The target is an acyl-CoA thioesterase from Vibrio.

Target sequence: MELLQDYPIITEIPVAWGEMDALNHVNNVVYFRYFETARLDYFAGLELMEEMATTGIGPVLSETQCRYKLPVTYPDTLLVGSRVTAIEEDRFTMEYQIVSKKLGKVTTVGEATVVMFDFKKQQKARVPERLRNAISATESNT

Starting minibinder: GETYTVKLTGKNKNGNEVTLAEATQERDDNEITIRIRFLFPEFLDEDNDNDFDKETIKEFYEKFGFGPGEKFIEELLAKLAALNQ

Predicted complex (target, then binder):
């Protein structure tokens, strides 16, 4: 998919009829859940949840953004690309792009800032080196 | 374009009101952008001027897992919708 060529992880999501609001479009809040699903797919490839279970250091969402370009309507199937565009000492930035199979167009662009948090110490933590390397490897395969 | 900002607030253990999250809706060209900033991770940063204690922040993360879920975002978006009227 050329519209998602820069996205190493692509998540396929069928639109559910129950996601429509009174205006017959996917409710604006639902797009943040689409990003969340894609983010968890990205994390699965990194074995992030396994690492957190061992270390107590895991991801916390500190900021997210959705830019609504075109409304999505049932029925449809969405392709949600996710990628990491920046890695800092204690956080990384993700970008998302949603393509509607029905429309053949980008409908939605998203961002998220993910902060690493030490749940045992209750403070921010560094991005573990294994995780940083895993993210870099994932992004190199585009 | 128009810009709207809403805050979701709570009380710390001393009873003082603090901001938990902010949502901003703005128009850029013909597109709407909603940005949501969650202030809990920053509460533990020395650059963050908040009075939440660590137990309140711990309870927030335990309640919402890895950050605010759809229900928390839905509440903020409902507030934004009220301002757009």
């Amino acid at each position: 998919m050329e519209l998602l060529q820069d996205y190493p992880i692509i998540t396929e999501i069928p639109v559910a009829w129950g996601e429509m609001d009174a205006l017959n479009h996917v409710n604006n809040v639902v797009y943040f859940r689409y990003f969340e699903t894609a983010r968890l797919d990205y994390f699965a490839g990194l074995e992030l949840m396994e690492e957190m279970a061992t270390t107590g250091i895991g991801p916390v969402l500190s900021e997210t953004q959705c830019r609504y370009k075109l409304p999505v309507t049932y029925p449809d199937t969405l392709l949600v690309g996710s990628r990491v565009t920046a890695i800092e000492e204690d956080r990384f930035t993700m970008e998302y792009q949603i393509v509607s199979k029905k429309l053949g167009k980008v409908t939605t662009v998203g961002e998220a800032t993910v902060v690493m948090f030490d749940f045992k110490k209750q403070q921010k933590a560094r991005v573990p080196e294994r995780l940083r390397n895993a993210i870099s490897a994932t992004e190199s395969n585009t | 374009g128009e810009t709207y900002t809403v805050k979701l607030t709570g009380k710390n253990k001393n009873g003082n009101e603090v901001t938990l999250a902010e949502a901003t809706q703005e128009r850029d060209d013909n597109e709407i952008t909603i940005r949501i900033r969650f202030l809990f991770p920053e509460f533990l940063d020395e650059d963050n001027d908040n009075d939440f204690d660590k137990e309140t922040i711990k309870e927030f993360y335990e309640k919402f897992g890895f950050g605010p879920g759809e229900k928390f975002i839905e509440e903020l978006l409902a507030k934004l919708a009220a301002l757009n009227q």

All structures and outcomes here are computed predictions, with no experimental confirmation.

## Trial 1

Binder I34 packs against target F32 and Y68, while binder R35 and E70 form salt bridges with target E63 and R33. If only improvements count, does I34->A + R35->F + E70->I qualify?

Prediction: It doesn't; modelled binding falls sharply, and the binder finds no reliable placement. Losing a hydrophobic contact and two charge pairs together is probably too much.

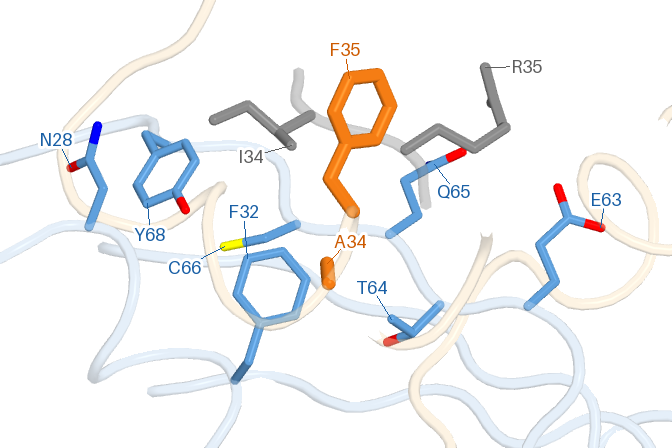
I34->A and R35->F overlaid on the earlier pose near target F32, E63 and Y68, with old side chains gray, new ones orange and target residues blue. Throughout, dashed lines are the polar contacts of just the one model drawn; some don't hold up in repeat predictions, and the text doesn't count them.

## Trial 2

Binder R35 pairs with target E63, binder R37 grazes it, and binder F66 rests on target M49, M52 and P59. What follows from introducing R35->K + R37->E + F66->W?

Prediction: Computed binding stays put. The lysine keeps the packing without the salt bridge, and the tryptophan covers target L40, M49 and P59. That salt bridge seems dispensable.

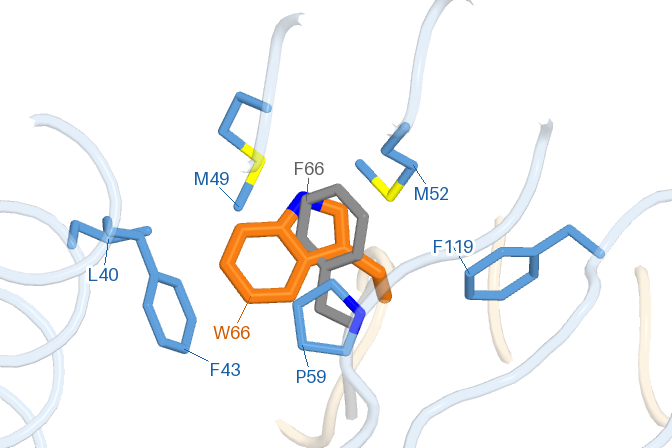
F66->W with target L40, M49, M52 and P59.

## Trial 3

Binder I32 lies against target Y68, binder I36 against target F32 and T64, and binder Y61 against target V60, F117 and F119. What happens if we go with I32->N + I36->V + Y61->N?

Prediction: Very little. Some packing and binder E31's salt bridges disappear, but the new N61 hydrogen-bonds to target Q122. The backbone bonds joining binder and target strands survive, which may explain the tolerance.

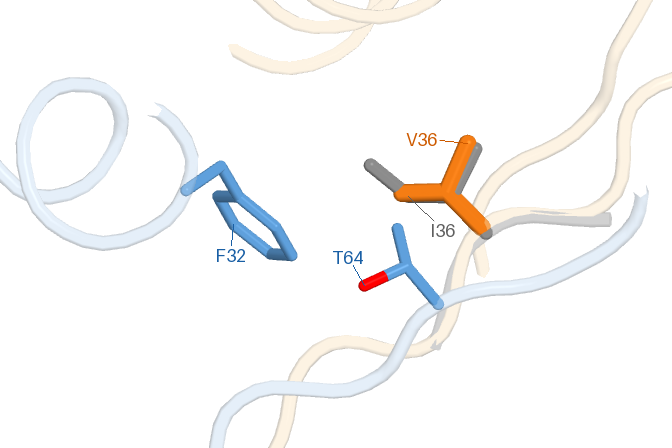
I36->V with target F32 and T64.

## Trial 4

Binder P41 only brushes the target, binder Y61 touches target V60, F117 and F119, and binder L77 meets target N28 and V29. Does P41->I + Y61->L + L77->I change the hold?

Prediction: Yes, the modelled hold improves, and this becomes the working design. I41 packs against target V60, S62 and V115, L61 keeps both phenylalanines, and I77 reaches target F32. Better hydrophobic fit is plausible, though the credit cannot be divided.

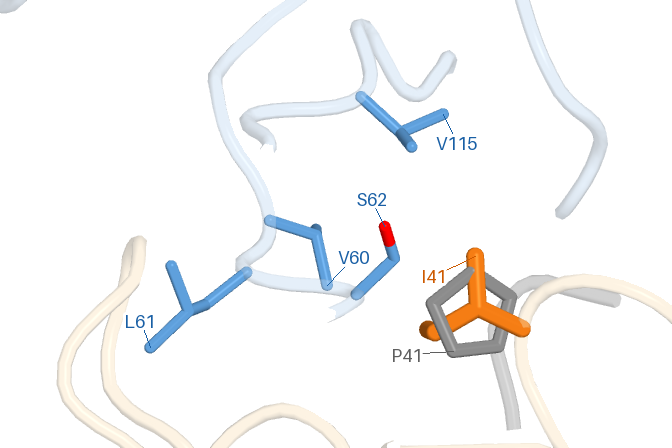
P41->I with target V60, S62 and V115.

## Trial 5

Binder I32 touches target Y68, binder F40 has no lasting target contact, and binder P68 grazes target E36 and L61. Which way does affinity move with I32->E + F40->S + P68->N?

Prediction: Downward. E32 adds a hydrogen bond to target N28, but the binder's second helix loses contacts with target Q122. Removing the large F40 side chain may loosen the binder's fold.

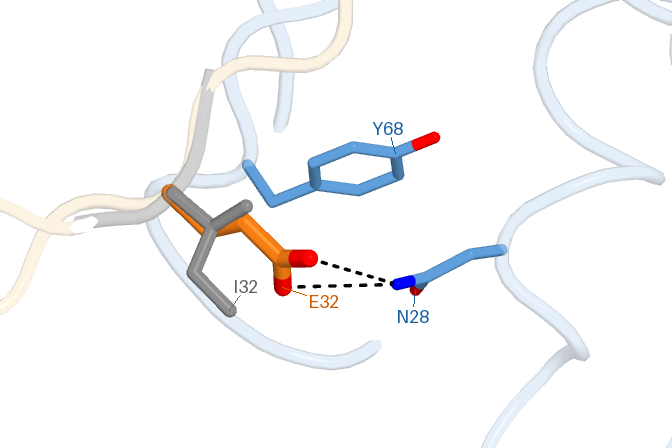
I32->E with target N28 and Y68.

## Trial 6

Binder I32 pairs with target Y68, and binder N48 makes no stable contact. Does I32->E + N48->K count as an improvement?

Prediction: It doesn't; computed binding is flat. E32 again bonds to target N28, while K48 finds no partner. That extra hydrogen bond appears insufficient.

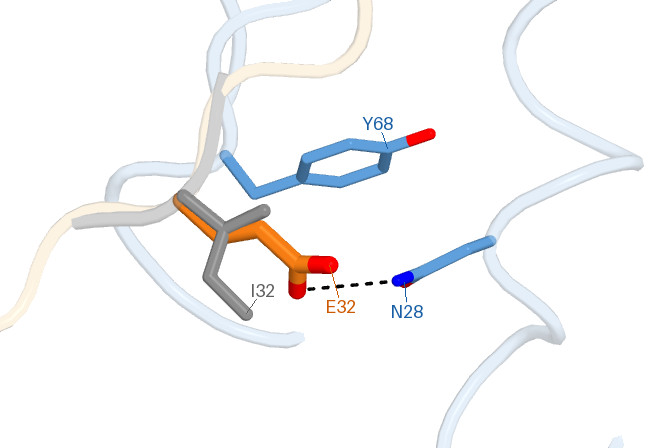
I32->E beside target N28 and Y68.

## Trial 7

Binder L44 packs against target F117, and binder F66 against target M49 and P59. Suppose we introduce L44->E + F66->K?

Prediction: Modelled binding holds steady. Both hydrophobic contacts go, and E44 forms a salt bridge with target K124, which may compensate.

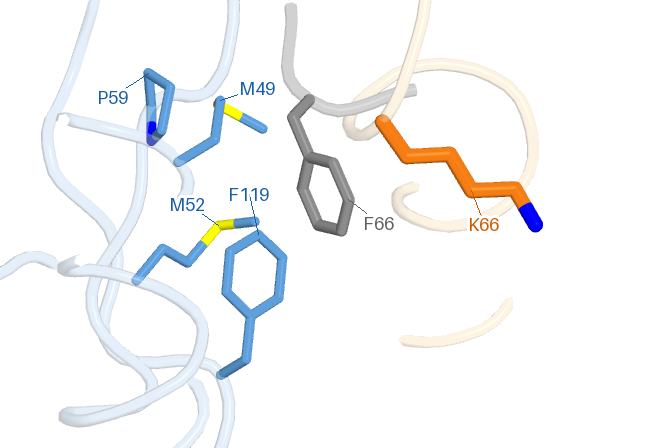
F66->K with target M49, M52 and P59.

## Trial 8

Binder I32 touches target Y68, binder I57 rests on target Q122, and binder K58 skims that glutamine. What happens with I32->T + I57->R + K58->E?

Prediction: The result is roughly unchanged. T32 preserves the Y68 contacts and R57 bonds to the Q122 backbone as binder K54 lets go, apparently an even exchange.

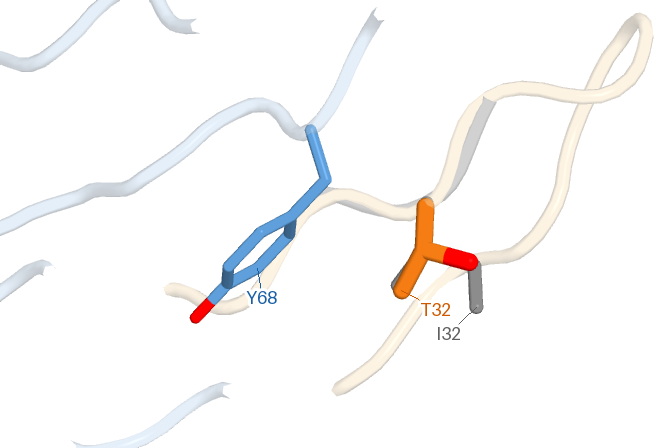
I32->T with target Y68.

## Trial 9

Binder I32 sits against target Y68, while binder D47 and N48, in the first helix, lack steady partners. Does I32->E + D47->M + N48->K alter the grip?

Prediction: Yes, the computed grip tightens, making this the working design. E32 bonds to target N28, and K48 now bonds to the backbone of target Q122. Only D47->M separates this from trial 6. The methionine makes no steady target contact, so it may help by repositioning the helix.

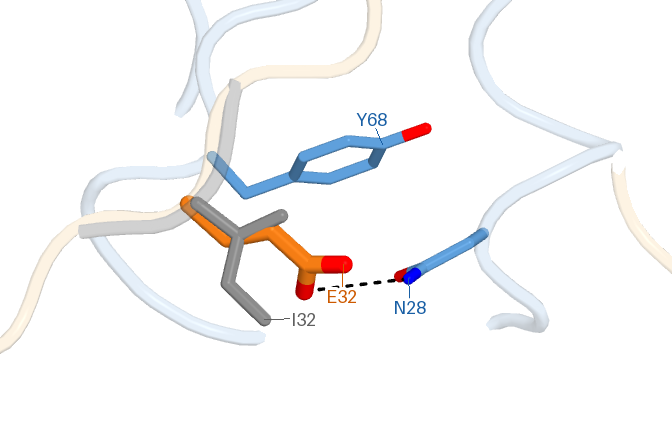
I32->E near target N28 and Y68.

## Trial 10

Binder F38 packs against target L61 and S62, binder K48 bonds to target Q122, and binder E74 touches target V29 and R33. Where does affinity go with F38->Y + K48->M + E74->D?

Prediction: Down. Y38 keeps its contacts, but methionine cannot make lysine's hydrogen bond, and the shorter D74 retains the R33 salt bridge while losing V29. Either loss could contribute.

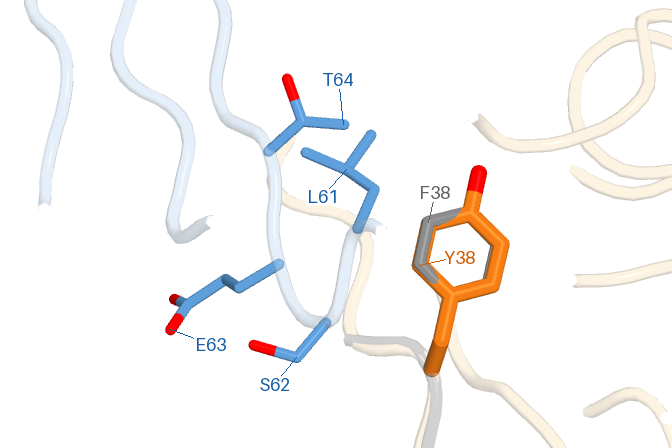
F38->Y with target L61, S62 and T64.

## Trial 11

Binder E32 bonds to target N28, binder F43 has no regular target contact, and binder L61 touches target F117 and Q122. Does E32->I + F43->N + L61->Y qualify as a gain?

Prediction: No; modelled binding drops. The N28 bond disappears, and Y61 trades target Q122 for F119. Those losses may matter, as may an internal effect of removing F43.

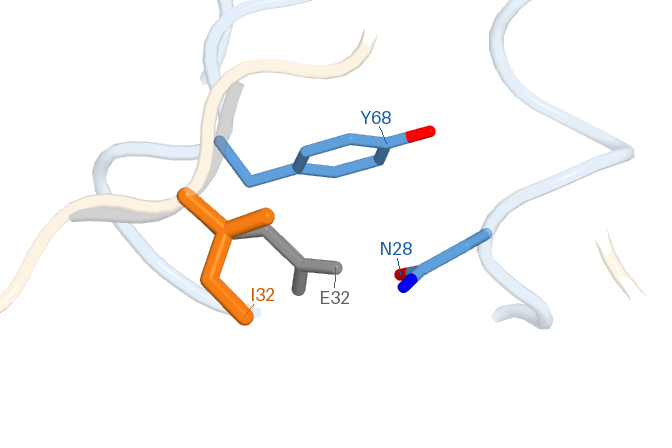
E32->I with target N28 and Y68.

## Trial 12

Binder T33 packs against target Q65, and binder E42 has a backbone hydrogen bond with target K124. What does introducing T33->D + E42->T do?

Prediction: Computed binding decreases greatly. The K124 bond is lost, D33 forms a salt bridge with target R67, and the strand slips by two residues, so binder I34 pairs with target Y68 instead of C66. The new charge may pull the strand out of register, bringing binder R35 near the like-charged R67.

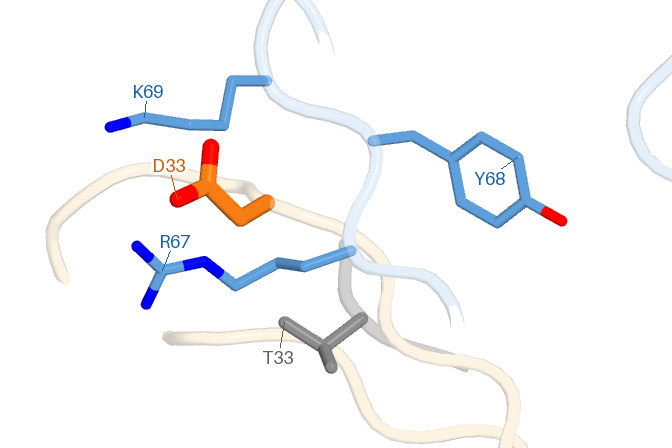
T33->D with target R67, Y68 and K69, the old binder overlaid on the new pose.

## Trial 13

Binder E31 forms salt bridges with target R67 and K69, while binder I57 and L61 both touch target Q122. What if we go with E31->L + I57->L + L61->F?

Prediction: Modelled binding weakens. Both salt bridges and both Q122 contacts go, with F61 settling on target F117 and F119. Trial 3 tolerated losing those bridges, so the Q122 region may matter more.

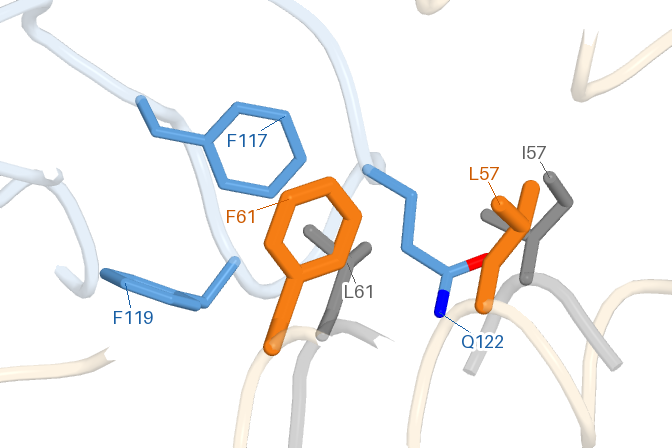
L61->F and I57->L with target F117, F119 and Q122.

## Trial 14

Binder P68, in a loop, grazes target E36, and binder N84 has no steady target contact. Does the binder hold differently with P68->N + N84->Q?

Prediction: Yes, it is expected to hold better, and this becomes the working design. N68 only brushes target E36, R39 and L61, and Q84 gains no partner, so the contacts don't explain the gain.

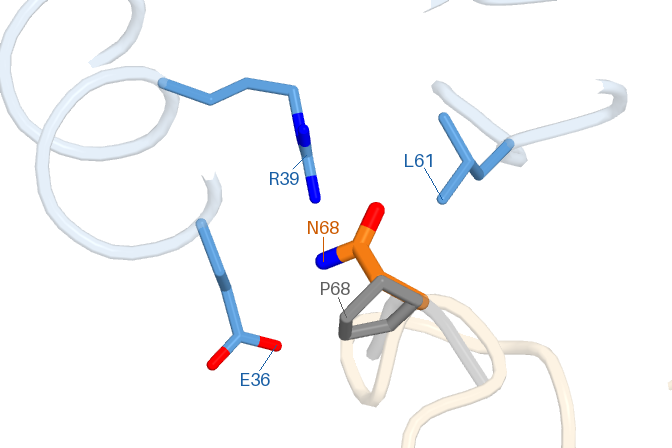
P68->N with target E36, R39 and L61.

## Trial 15

Binder D45 skims target Q123, and binder E70 pairs with target R33 while lying near the like-charged target E36. Which direction does affinity take with D45->Q + E70->T?

Prediction: Downward. T70 hydrogen-bonds to E36 but gives up the salt bridge, and binder E42 loses target K124. Relieving the repulsion apparently fails to cover these losses.

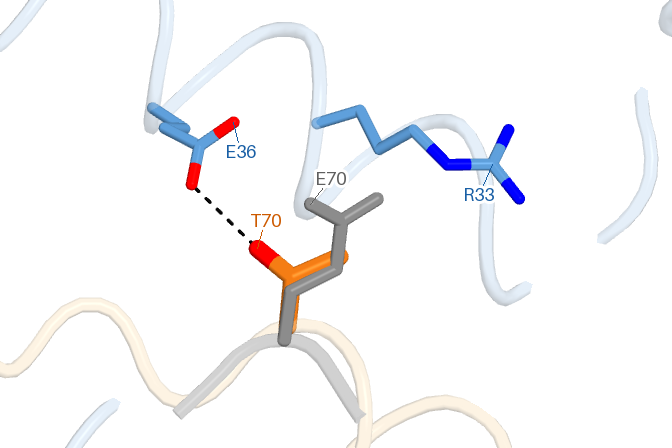
E70->T with target R33 and E36.

## Trial 16

Neither binder F40 nor E46, both in the first helix, steadily touches the target. Does F40->S + E46->M qualify as an improvement?

Prediction: It doesn't; computed binding falls steeply. Neither replacement gains a partner, and binder F64 loses target V60. The small contact changes suggest an indirect cause, perhaps poorer packing within the binder.

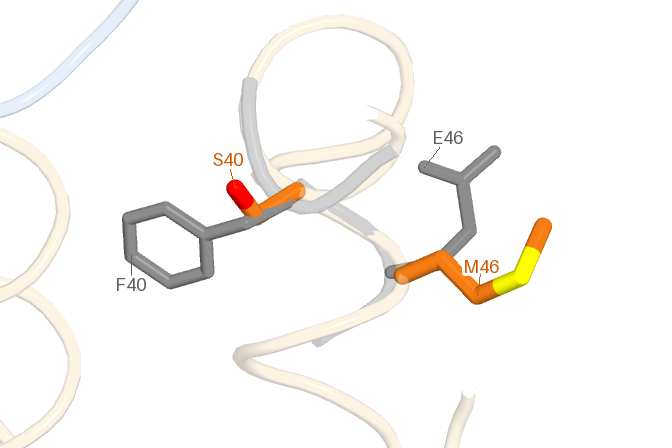
F40->S and E46->M, with no target residue close enough to draw.

## Trial 17

Binder F40 lacks a target partner, binder D45 grazes target Q123, and binder E70 pairs with target R33. Suppose we introduce F40->S + D45->Q + E70->T?

Prediction: Modelled binding decreases sharply. Q45 packs against Q123 and T70 bonds to target E36, but binder I41 and L61 lose target S62 and F117. Only F40->S distinguishes this from the milder decline of trial 15, suggesting that F40 supports the binding surface.

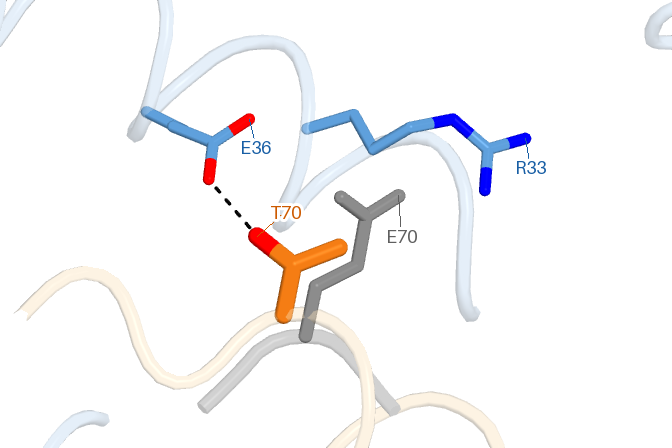
E70->T beside target R33 and E36.

## Trial 18

Binder E70 has its salt bridge to target R33, and binder F40 has no steady target contact. What happens with just F40->S + E70->T?

Prediction: Computed binding gets much weaker. T70 touches R33 and bonds to target E36, without the charge pair. Every variant carrying F40->S fares worse, consistent with a structural role for the phenylalanine.

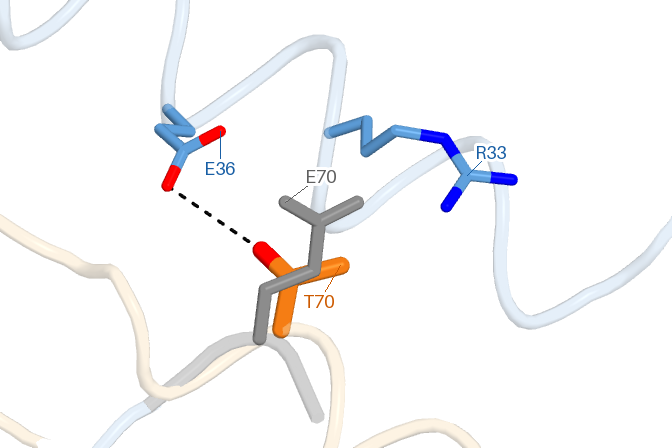
E70->T near target R33 and E36.

## What the target wants

The best design comes from trial 14 and is predicted to bind far better than the start. It carries I32->E + P41->I + D47->M + N48->K + Y61->L + P68->N + L77->I + N84->Q.

Final sequence: GETYTVKLTGKNKNGNEVTLAEATQERDDNEETIRIRFLFIEFLDEMKDNDFDKETIKEFLEKFGFGNGEKFIEELIAKLAALQQ

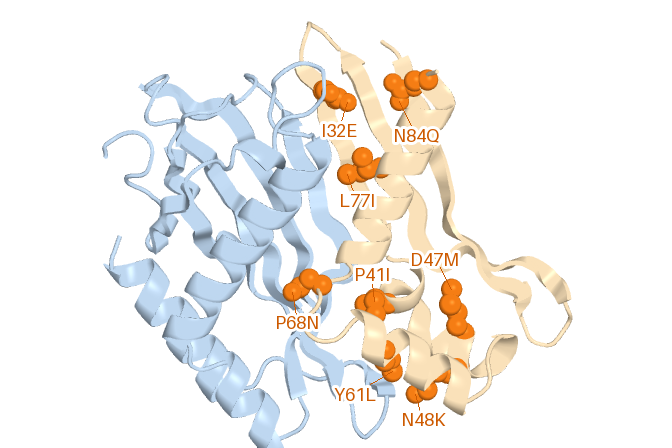
The final complex, with the target pale blue, the binder pale orange and mutated side chains as orange spheres.

The predictions favor a binder strand whose positions 32, 34, 36 and 38 pair through the backbone with target Y68, C66, T64 and S62. Hydrophobic side chains at 34, 36 and 38 cover target F32 and L61, while position 32 accepts varied chemistry.

Around that strand, the best design sets aliphatic residues at binder 41, 61 and 77 against target V60, F117 and V29. It engages target Q122 through binder K48 and I57, and places acids at binder 31, 70 and 74 opposite target R67, K69 and R33. Binder M47 and F40 appear valuable without direct contact.

The predictions argue against serine at binder 40 and, less certainly because mutations came in groups, against aspartate at 33, an aromatic replacement for leucine at 61, and removing the charge at 70.